# Side-chain preferences of a nanobody against a HAD-IA family hydrolase

The nanobody covers a patch of helices and adjoining loops on a HAD-IA family hydrolase from Streptomycetaceae. This surface offers two tryptophans, accessible backbone and an acidic side chain. All structures and binding outcomes described here are computed, and none has been measured.

Target sequence: MPTRRIVLFDLYGVLALNQRPEAVRHTWSLCSRAEVAVLSNVPADHADALLAAQPWLHAFDHLALSGKTGIAKPDPAAFHHCTAALRAAPADFLFVDDREENVRAARALGMNGHHFTGPEPLEAAIDNWLPVNAA

Starting nanobody: QVQLQESGGGLVQAGGSLRLSCAASGSTVSINVMGWYRQAPGKEREFVAAIKPGRSPNYADSVKGRFTISRDNAKNTVYLQMNSLKPEDTAVYYCAVIPEGPDGETYWGQGTQVTVSS

Here is the predicted structure of the unmutated complex.
Amino acid sequence: MPTRRIVLFDLYGVLALNQRPEAVRHTWSLCSRAEVAVLSNVPADHADALLAAQPWLHAFDHLALSGKTGIAKPDPAAFHHCTAALRAAPADFLFVDDREENVRAARALGMNGHHFTGPEPLEAAIDNWLPVNAA
Amino acid sequence: QVQLQESGGGLVQAGGSLRLSCAASGSTVSINVMGWYRQAPGKEREFVAAIKPGRSPNYADSVKGRFTISRDNAKNTVYLQMNSLKPEDTAVYYCAVIPEGPDGETYWGQGTQVTVSS
């Protein structure tokens, strides 16, 4: 029985400020092997403009932007929004964030967590998270 | 070089249906994220739908349950089936190859006009 594997990314400090090609390629290579989503604290007055200007964000399976949801990390409700939207248990998630307080908040709710420090440790964490044969 | 050609737009009554097509060359529909966007006069271009390899499609909230994105890999073509059309769906509709990261380039078609009359 295949287990759901969902990688839940922070945007700024992980996806948006990281110019390393390896991290970008690994983010994208997940589209065919896992579900991918974004959970980001973004001001309300910028969220619509961000979505309009950044088409690549619509390649993710879900986008949770605090300016749209009204709920920001590390509030537990921000993570519950993601589990509800994707109809998945916390254990199905690997949450990736450069802020350790957000990673701890996700872990406290039963998610797996990865404190982002660079693309190489992220690559290893994602490879370990994904099943070897995700048929 | 990527080329996207939209077709199937036109004038339709509210409540009606229309099917848009996007023939692609220089990009393989079966392995890329393909999408539809629309732009109404005086508004920013907005996301409508995306279809990803091996994944369920994504839709903007305003079109969920009414629009269906699909693809025909043999024809290298993406479709947008639009049902229960409303005047607010009036826009130029663009097919796109959606980039896989922030450094990627979006490739756009020329657009096809959809006008929904009340």
């Amino acid at each position: 029985m295949p287990t759901r594997r969902i990688v839940l990314f922070d945007l700024y400090g992980v996806l948006a400020l990281n110019q390393r090609p390896e991290a970008v390629r690994h983010t994208w290579s997940l589209c065919s092997r896992a579900e991918v989503a974004v959970l980001s604290n973004v001001p309300a007055d910028h969220a619509d403009a961000l979505l309009a200007a950044q088409p690549w964000l619509h390649a993710f399976d879900h986008l949770a932007l605090s300016g749209k949801t009204g709920i920001a990390k590390p509030d537990p409700a921000a993570f519950h929004h993601c589990t509800a939207a994707l109809r998945a248990a916390p254990a199905d998630f690997l949450f990736v964030d450069d802020r350790e307080e957000n990673v701890r908040a996700a872990r406290a709710l039963g998610m797996n967590g990865h404190h982002f420090t660079g693309p190489e440790p992220l690559e290893a964490a994602i490879d370990n998270w994904l099943p070897v044969n995700a048929a | 070089q990527v080329q996207l050609q939209e077709s199937g737009g036109g004038l339709v009554q509210a409540g009606g249906s229309l099917r848009l097509s996007c023939a692609a060359s220089g990009s393989t529909v079966s392995i890329n994220v393909m999408g539809w966007y629309r732009q109404a006069p005086g508004k920013e271009r907005e996301f409508v739908a995306a279809i990803k390899p091996g994944r369920s499609p994504n839709y903007a909230d305003s079109v969920k349950g009414r629009f269906t994105i699909s693809r025909d890999n043999a024809k290298n073509t993406v479709y947008l089936q639009m049902n229960s059309l409303k005047p607010e769906d009036t826009a130029v509709y663009y097919c796109a190859v959606i980039p896989e990261g922030p450094d990627g380039e979006t490739y756009w078609g020329q657009g096809t006009q959809v006008t929904v009359s009340s």

Numbering is sequential along each chain, not by an antibody scheme. The binder's CDR2 loop initially makes the polar contacts, with Lys52 and Arg55 both forming salt bridges to target Asp61. CDR3 lies across target Val24, Trp28, Pro55 and Trp56. Val33 of CDR1 meets target Ala59, while framework Glu44 and Phe47 touch target Ala52 and His58, respectively.

## 1. Positions 58, 103 and 106

With phenylalanine in place of Asn58, asparagine in place of Asp103 and lysine in place of Thr106, the design ranks far lower than the start. Asn58 hydrogen-bonds to the backbone of target Phe60, which a phenyl ring cannot do. This may contribute, although the variant's own contacts are uncertain.

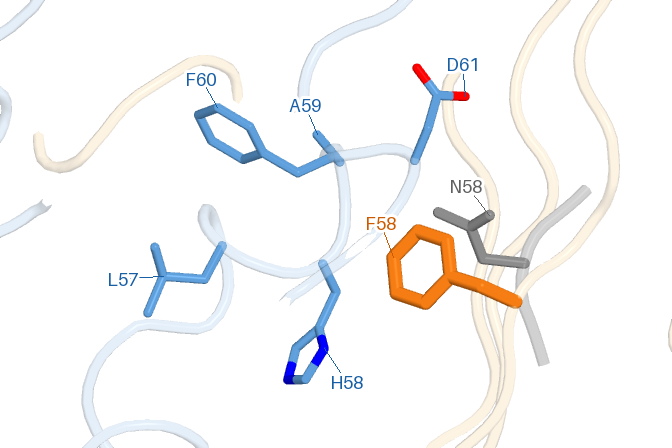
Phenylalanine in place of Asn58 near target Phe60 and Asp61, with the old side chain gray, the new one orange and target residues blue. Here and below, any dashes link polar atoms that lie close in one sampled model; the description keeps to bonds found in a majority of the models.

## 2. Positions 100, 101 and 102

Tyrosines in place of Glu100 and Pro102, with leucine in place of Gly101, also rank far lower. The compact Pro102 rests against target Val24 and Trp56, and three consecutive bulky residues may not fit this turn.

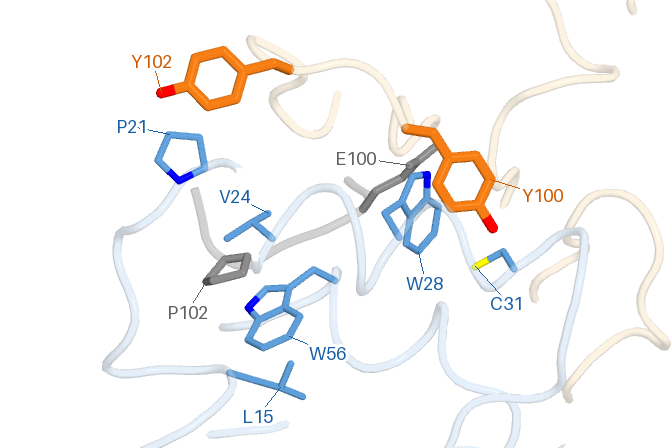
Tyr100 and Tyr102, superposed on the earlier complex, near target Val24, Trp28 and Trp56.

## 3. Positions 33, 55 and 58

This step puts tryptophans in place of Val33 and Arg55 and arginine in place of Asn58, and ranks far lower. Arg55 bonds to the backbone of target Cys31 and Ala34, while Val33 touches target Ala59. Large indole rings could crowd either site, but no reliable structure confirms this.

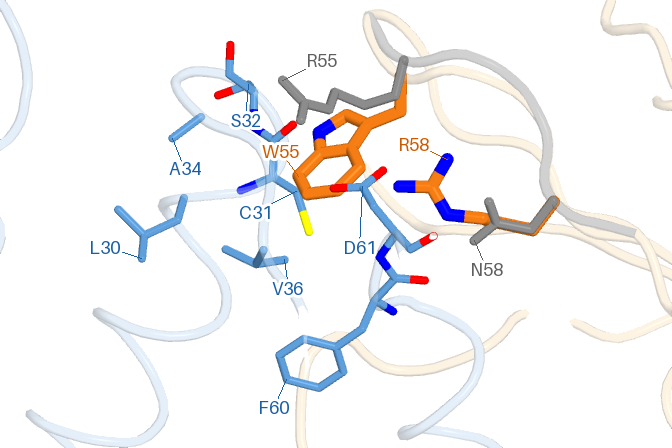
Trp55 and Arg58, superposed on the earlier complex, near target Cys31, Ala34 and Asp61.

## 4. Positions 52, 99 and 101

Arginine in place of Lys52, aspartate in place of Pro99 and tyrosine in place of Gly101 together rank lower. Arginine preserves the charge facing target Asp61, whereas aspartate puts a carboxylate where proline lies against target Trp56, plausibly a poor match.

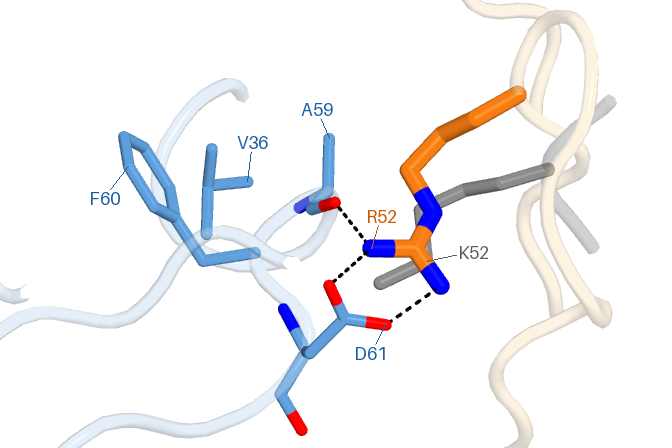
Arginine in place of Lys52 near target Ala59 and Asp61.

## 5. Positions 98, 101 and 102

Leucines in place of Ile98 and Gly101, with glycine in place of Pro102, give a far lower rank. Ile98 and Pro102 both touch target Trp56. Reshaping one and removing the other's rigid ring may loosen that nonpolar cluster.

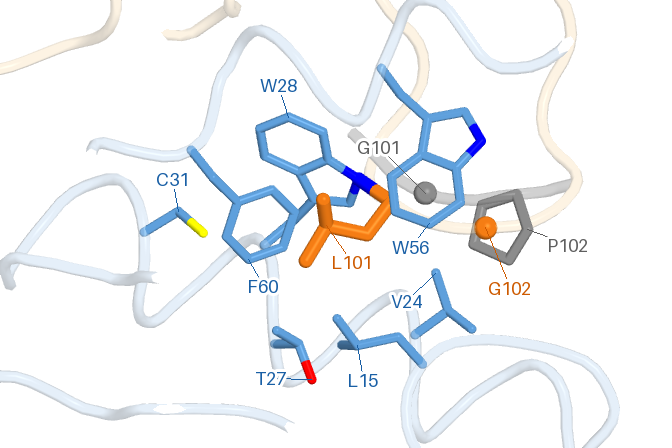
The new Leu101 and Gly102 near target Val24, Trp28 and Trp56.

## 6. Positions 52, 100 and 101

A variant with arginines in place of Lys52 and Glu100 and leucine in place of Gly101 ranks lower. Gly101 only grazes target Val24 and Trp56. Every design with leucine here has lost ground, suggesting a poor fit, though always alongside other changes.

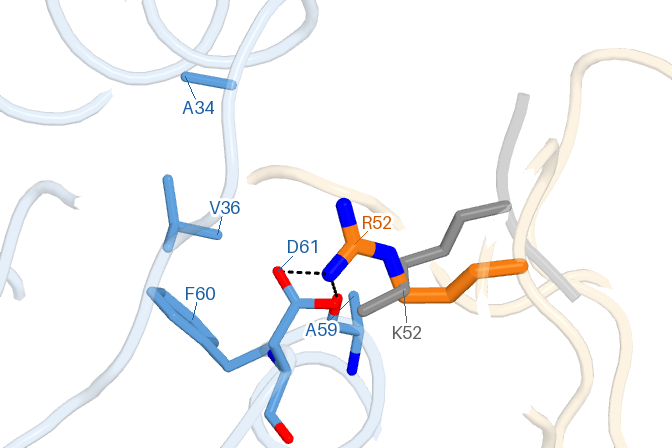
Arginine in place of Lys52 near target Ala34 and Asp61.

## 7. Positions 52, 100 and 102

Arginines in place of Lys52 and Glu100, now with valine in place of Pro102, again rank lower. Valine is nonpolar but lacks the backbone constraint that may hold proline against target Val24 and Trp56.

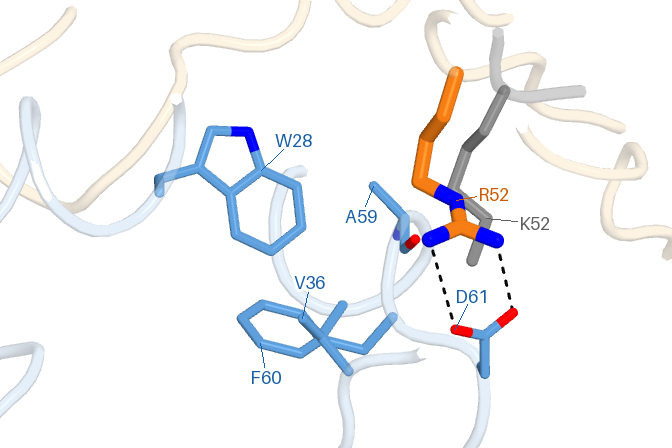
Arginine in place of Lys52 near target Trp28 and Asp61.

## 8. Positions 58, 100 and 106

With aspartate in place of Asn58, leucine in place of Glu100 and lysine in place of Thr106, the design ranks far lower. The original residues touch target Asp61, Trp28 and Pro55, respectively. The new arrangement is unresolved, but repulsion between binder Asp58 and target Asp61 is plausible.

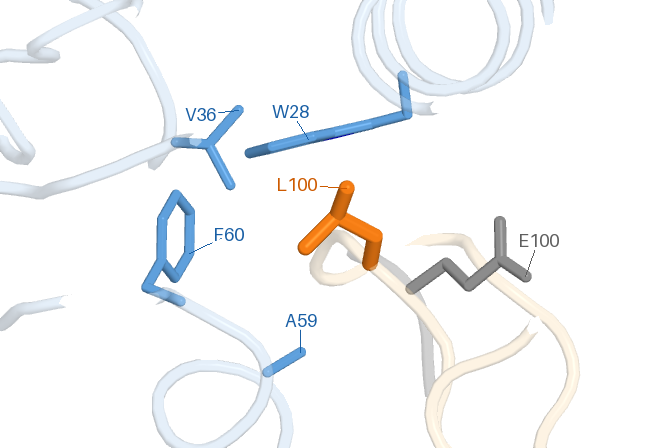
Leucine in place of Glu100 near target Trp28.

## 9. Positions 52, 55 and 101

Combining arginine in place of Lys52, leucine in place of Arg55 and lysine in place of Gly101 lowers the rank sharply. Leucine's side chain can reproduce neither Arg55's hydrogen bonds to the target backbone nor its salt bridge, which may explain part of the loss.

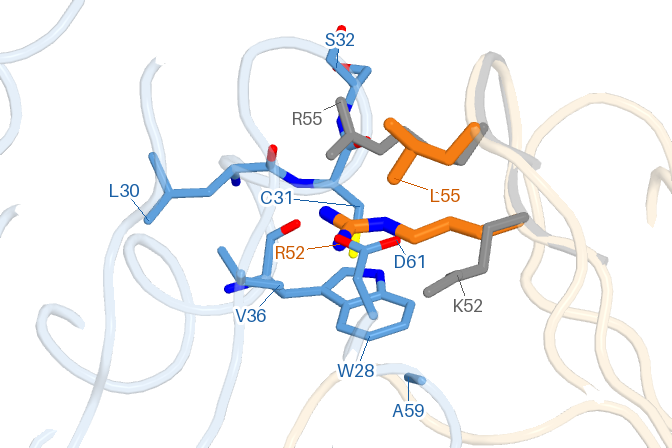
Arg52 and Leu55, superposed on the earlier complex, near target Cys31 and Asp61.

## 10. Positions 33, 53 and 99

Glycine in place of Val33, aspartate in place of Pro53 and valine in place of Pro99 rank far lower, leaving the start as the current lead. Glycine removes the side chain touching target Ala59. Pro53 only brushes target Cys31 and Ser32, but losing two prolines could slacken both CDR2 and CDR3.

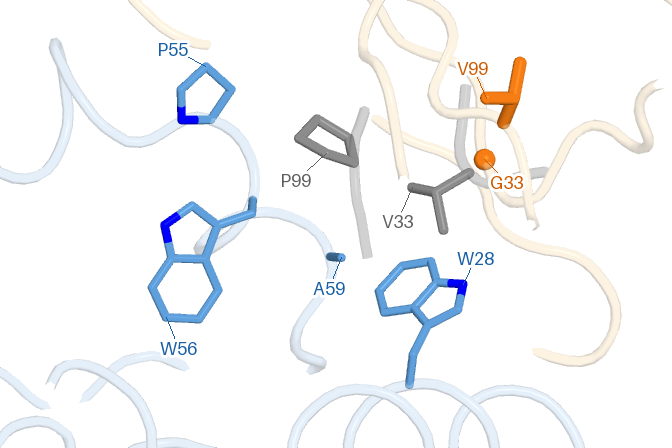
Gly33 and Val99, superposed on the earlier complex, near target Trp56 and Ala59.

## 11. Positions 52, 55 and 58

With arginine in place of Lys52, tyrosine in place of Arg55 and histidine in place of Asn58, the design ranks higher and becomes the current lead.

Arg52 gives up lysine's contact with target Ala59, keeps the Asp61 salt bridge and adds a hydrogen bond to the Ala34 backbone. Tyr55 loses arginine's links to target Cys31 and Asp61, but bonds to the backbone of Ser32, Arg33 and Ala34 and lies against Ala34 and Glu35. Binder His58 retains the bond to target Phe60 and adds one to the backbone of target His58.

Elsewhere, Ile98 gains contact with target His58 and Ala59, Pro102 reaches target Pro21, and Thr106 leaves target Pro55. More extensive bonding to the target backbone probably helps, although no single change can take the credit.

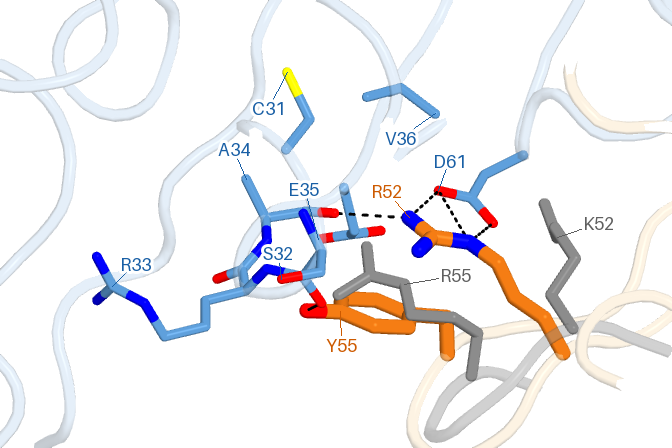
The new Arg52 and Tyr55 near target Ser32, Ala34, Glu35 and Asp61.

## 12. Positions 28, 100 and 101

Isoleucine in place of Thr28, arginine in place of Glu100 and threonine in place of Gly101 rank far lower than the current lead. Binder Thr28 has no persistent target contact, and the variant cannot be placed reliably, so contacts do not explain the drop.

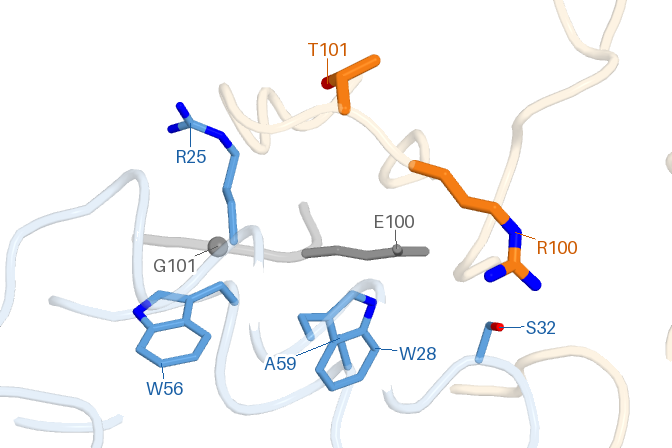
Arg100 and Thr101, superposed on the earlier complex, near target Arg25 and Trp28.

## 13. Positions 31, 100 and 101

Threonine in place of Ile31, again with arginine in place of Glu100 and threonine in place of Gly101, ranks higher, and all three are carried forward. Arg100 lies against target Trp28, as glutamate did, and adds a hydrogen bond to it through the binder's backbone. Thr101 rests on target Val24 and Arg25, where glycine offered little surface.

These contacts look useful, yet the same pair appears in step 12. The two designs differ only at binder positions 28 and 31, neither seen in steady contact with the target, so an indirect effect of CDR1 is possible.

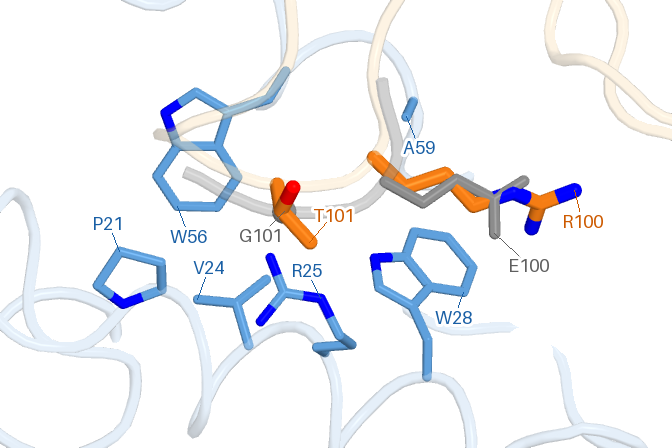
The new Arg100 and Thr101 near target Val24, Arg25 and Trp28.

## 14. Positions 99, 100 and 101

This step puts arginine in place of Pro99, aspartate in place of Arg100 and glutamine in place of Thr101, and ranks far lower. The replaced segment covers target Trp56, Trp28, Val24 and Arg25. A charge at 99 and a short carboxylate at 100 may suit the tryptophans poorly.

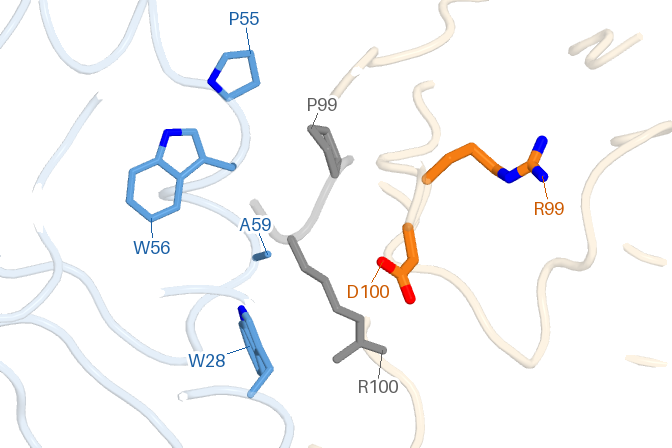
Arg99 and Asp100, superposed on the earlier complex, near target Trp28 and Trp56.

## 15. Positions 52, 102 and 103

Lysine in place of Arg52, alanine in place of Pro102 and serine in place of Asp103 give a far lower rank. In the current lead, Arg52 spans target Trp28, Ala34 and Asp61, and Asp103 forms a salt bridge with target Arg25. Serine lacks that charge, while lysine and alanine probably cover less of the target.

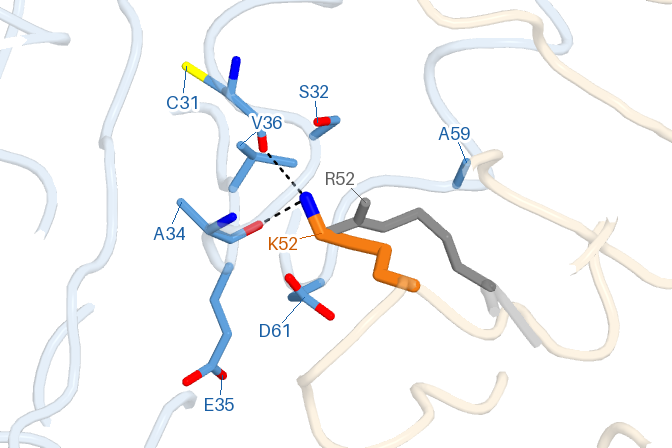
Lysine in place of Arg52 near target Ala34 and Asp61.

## 16. Positions 55, 98 and 99

With arginines in place of Tyr55 and Ile98 and glutamate in place of Pro99, the design ranks far lower. It loses the ring lying against target Ala34 and Glu35. It also puts charges where nonpolar residues meet target Trp56, His58 and Ala59, and burying them is probably costly.

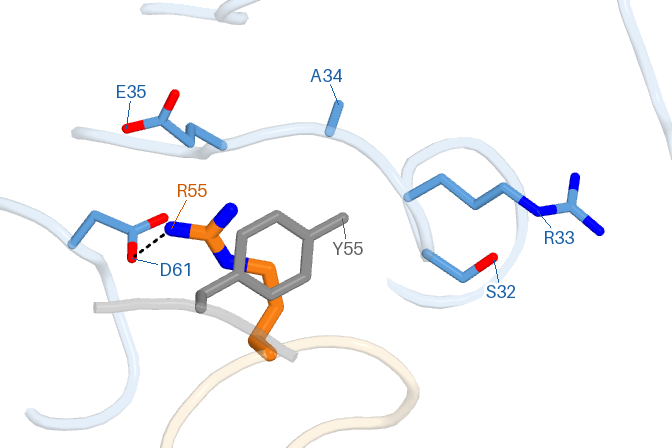
Arginine in place of Tyr55 near target Ala34 and Glu35.

## 17. Positions 52, 58 and 98

Glutamate in place of Arg52, leucine in place of binder His58 and phenylalanine in place of Ile98 rank far lower. Glutamate would be expected to repel target Asp61, and leucine's side chain cannot bond to the backbone of target His58 or Phe60.

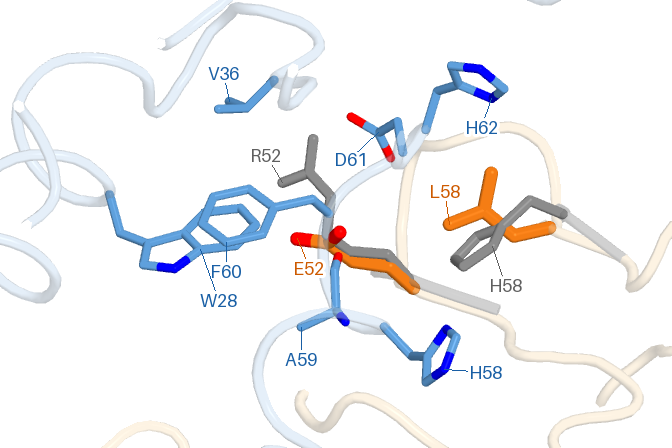
Glu52 and Leu58, superposed on the earlier complex, near target Phe60 and Asp61.

## The resulting design and the target's preferences

The best design is that of step 13, which includes the changes from step 11. It ranks far higher than the start, and its interface is predicted with moderate confidence.

Final nanobody: QVQLQESGGGLVQAGGSLRLSCAASGSTVSTNVMGWYRQAPGKEREFVAAIRPGYSPHYADSVKGRFTISRDNAKNTVYLQMNSLKPEDTAVYYCAVIPRTPDGETYWGQGTQVTVSS

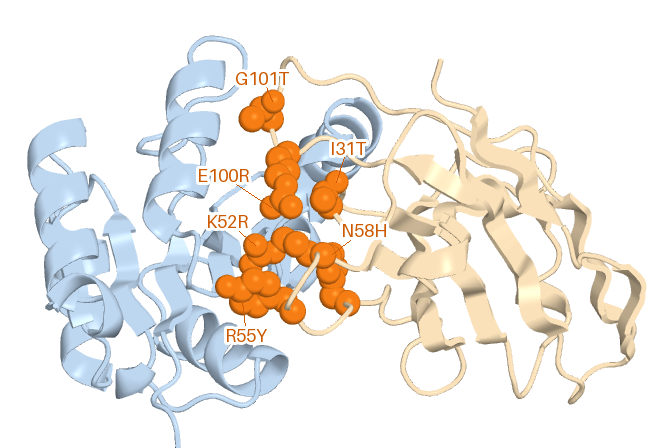
The final complex, with the target pale blue, the binder pale orange and side chains that differ from the start as orange spheres.

In CDR2, the predictions favor side chains that hydrogen-bond to the target backbone: arginine at 52, which also pairs with target Asp61, and polar rings at 55 and 58, namely tyrosine and histidine. Around target Val24, Trp56 and Ala59, they favor the modestly sized nonpolar Val33, Ile98, Pro99 and Pro102, with Phe47 against target His58. The preferred CDR3, modelled alongside Thr28 and Thr31, also sets the long Arg100 against target Trp28, and the small Thr101 and acidic Asp103 against target Arg25.

Because changes came in groups, the cautions are provisional. The predictions disfavor acids near target Asp61, purely nonpolar side chains at binder positions 55 and 58, charges at 98 and 99, large residues at 101, and loss of either CDR3 proline.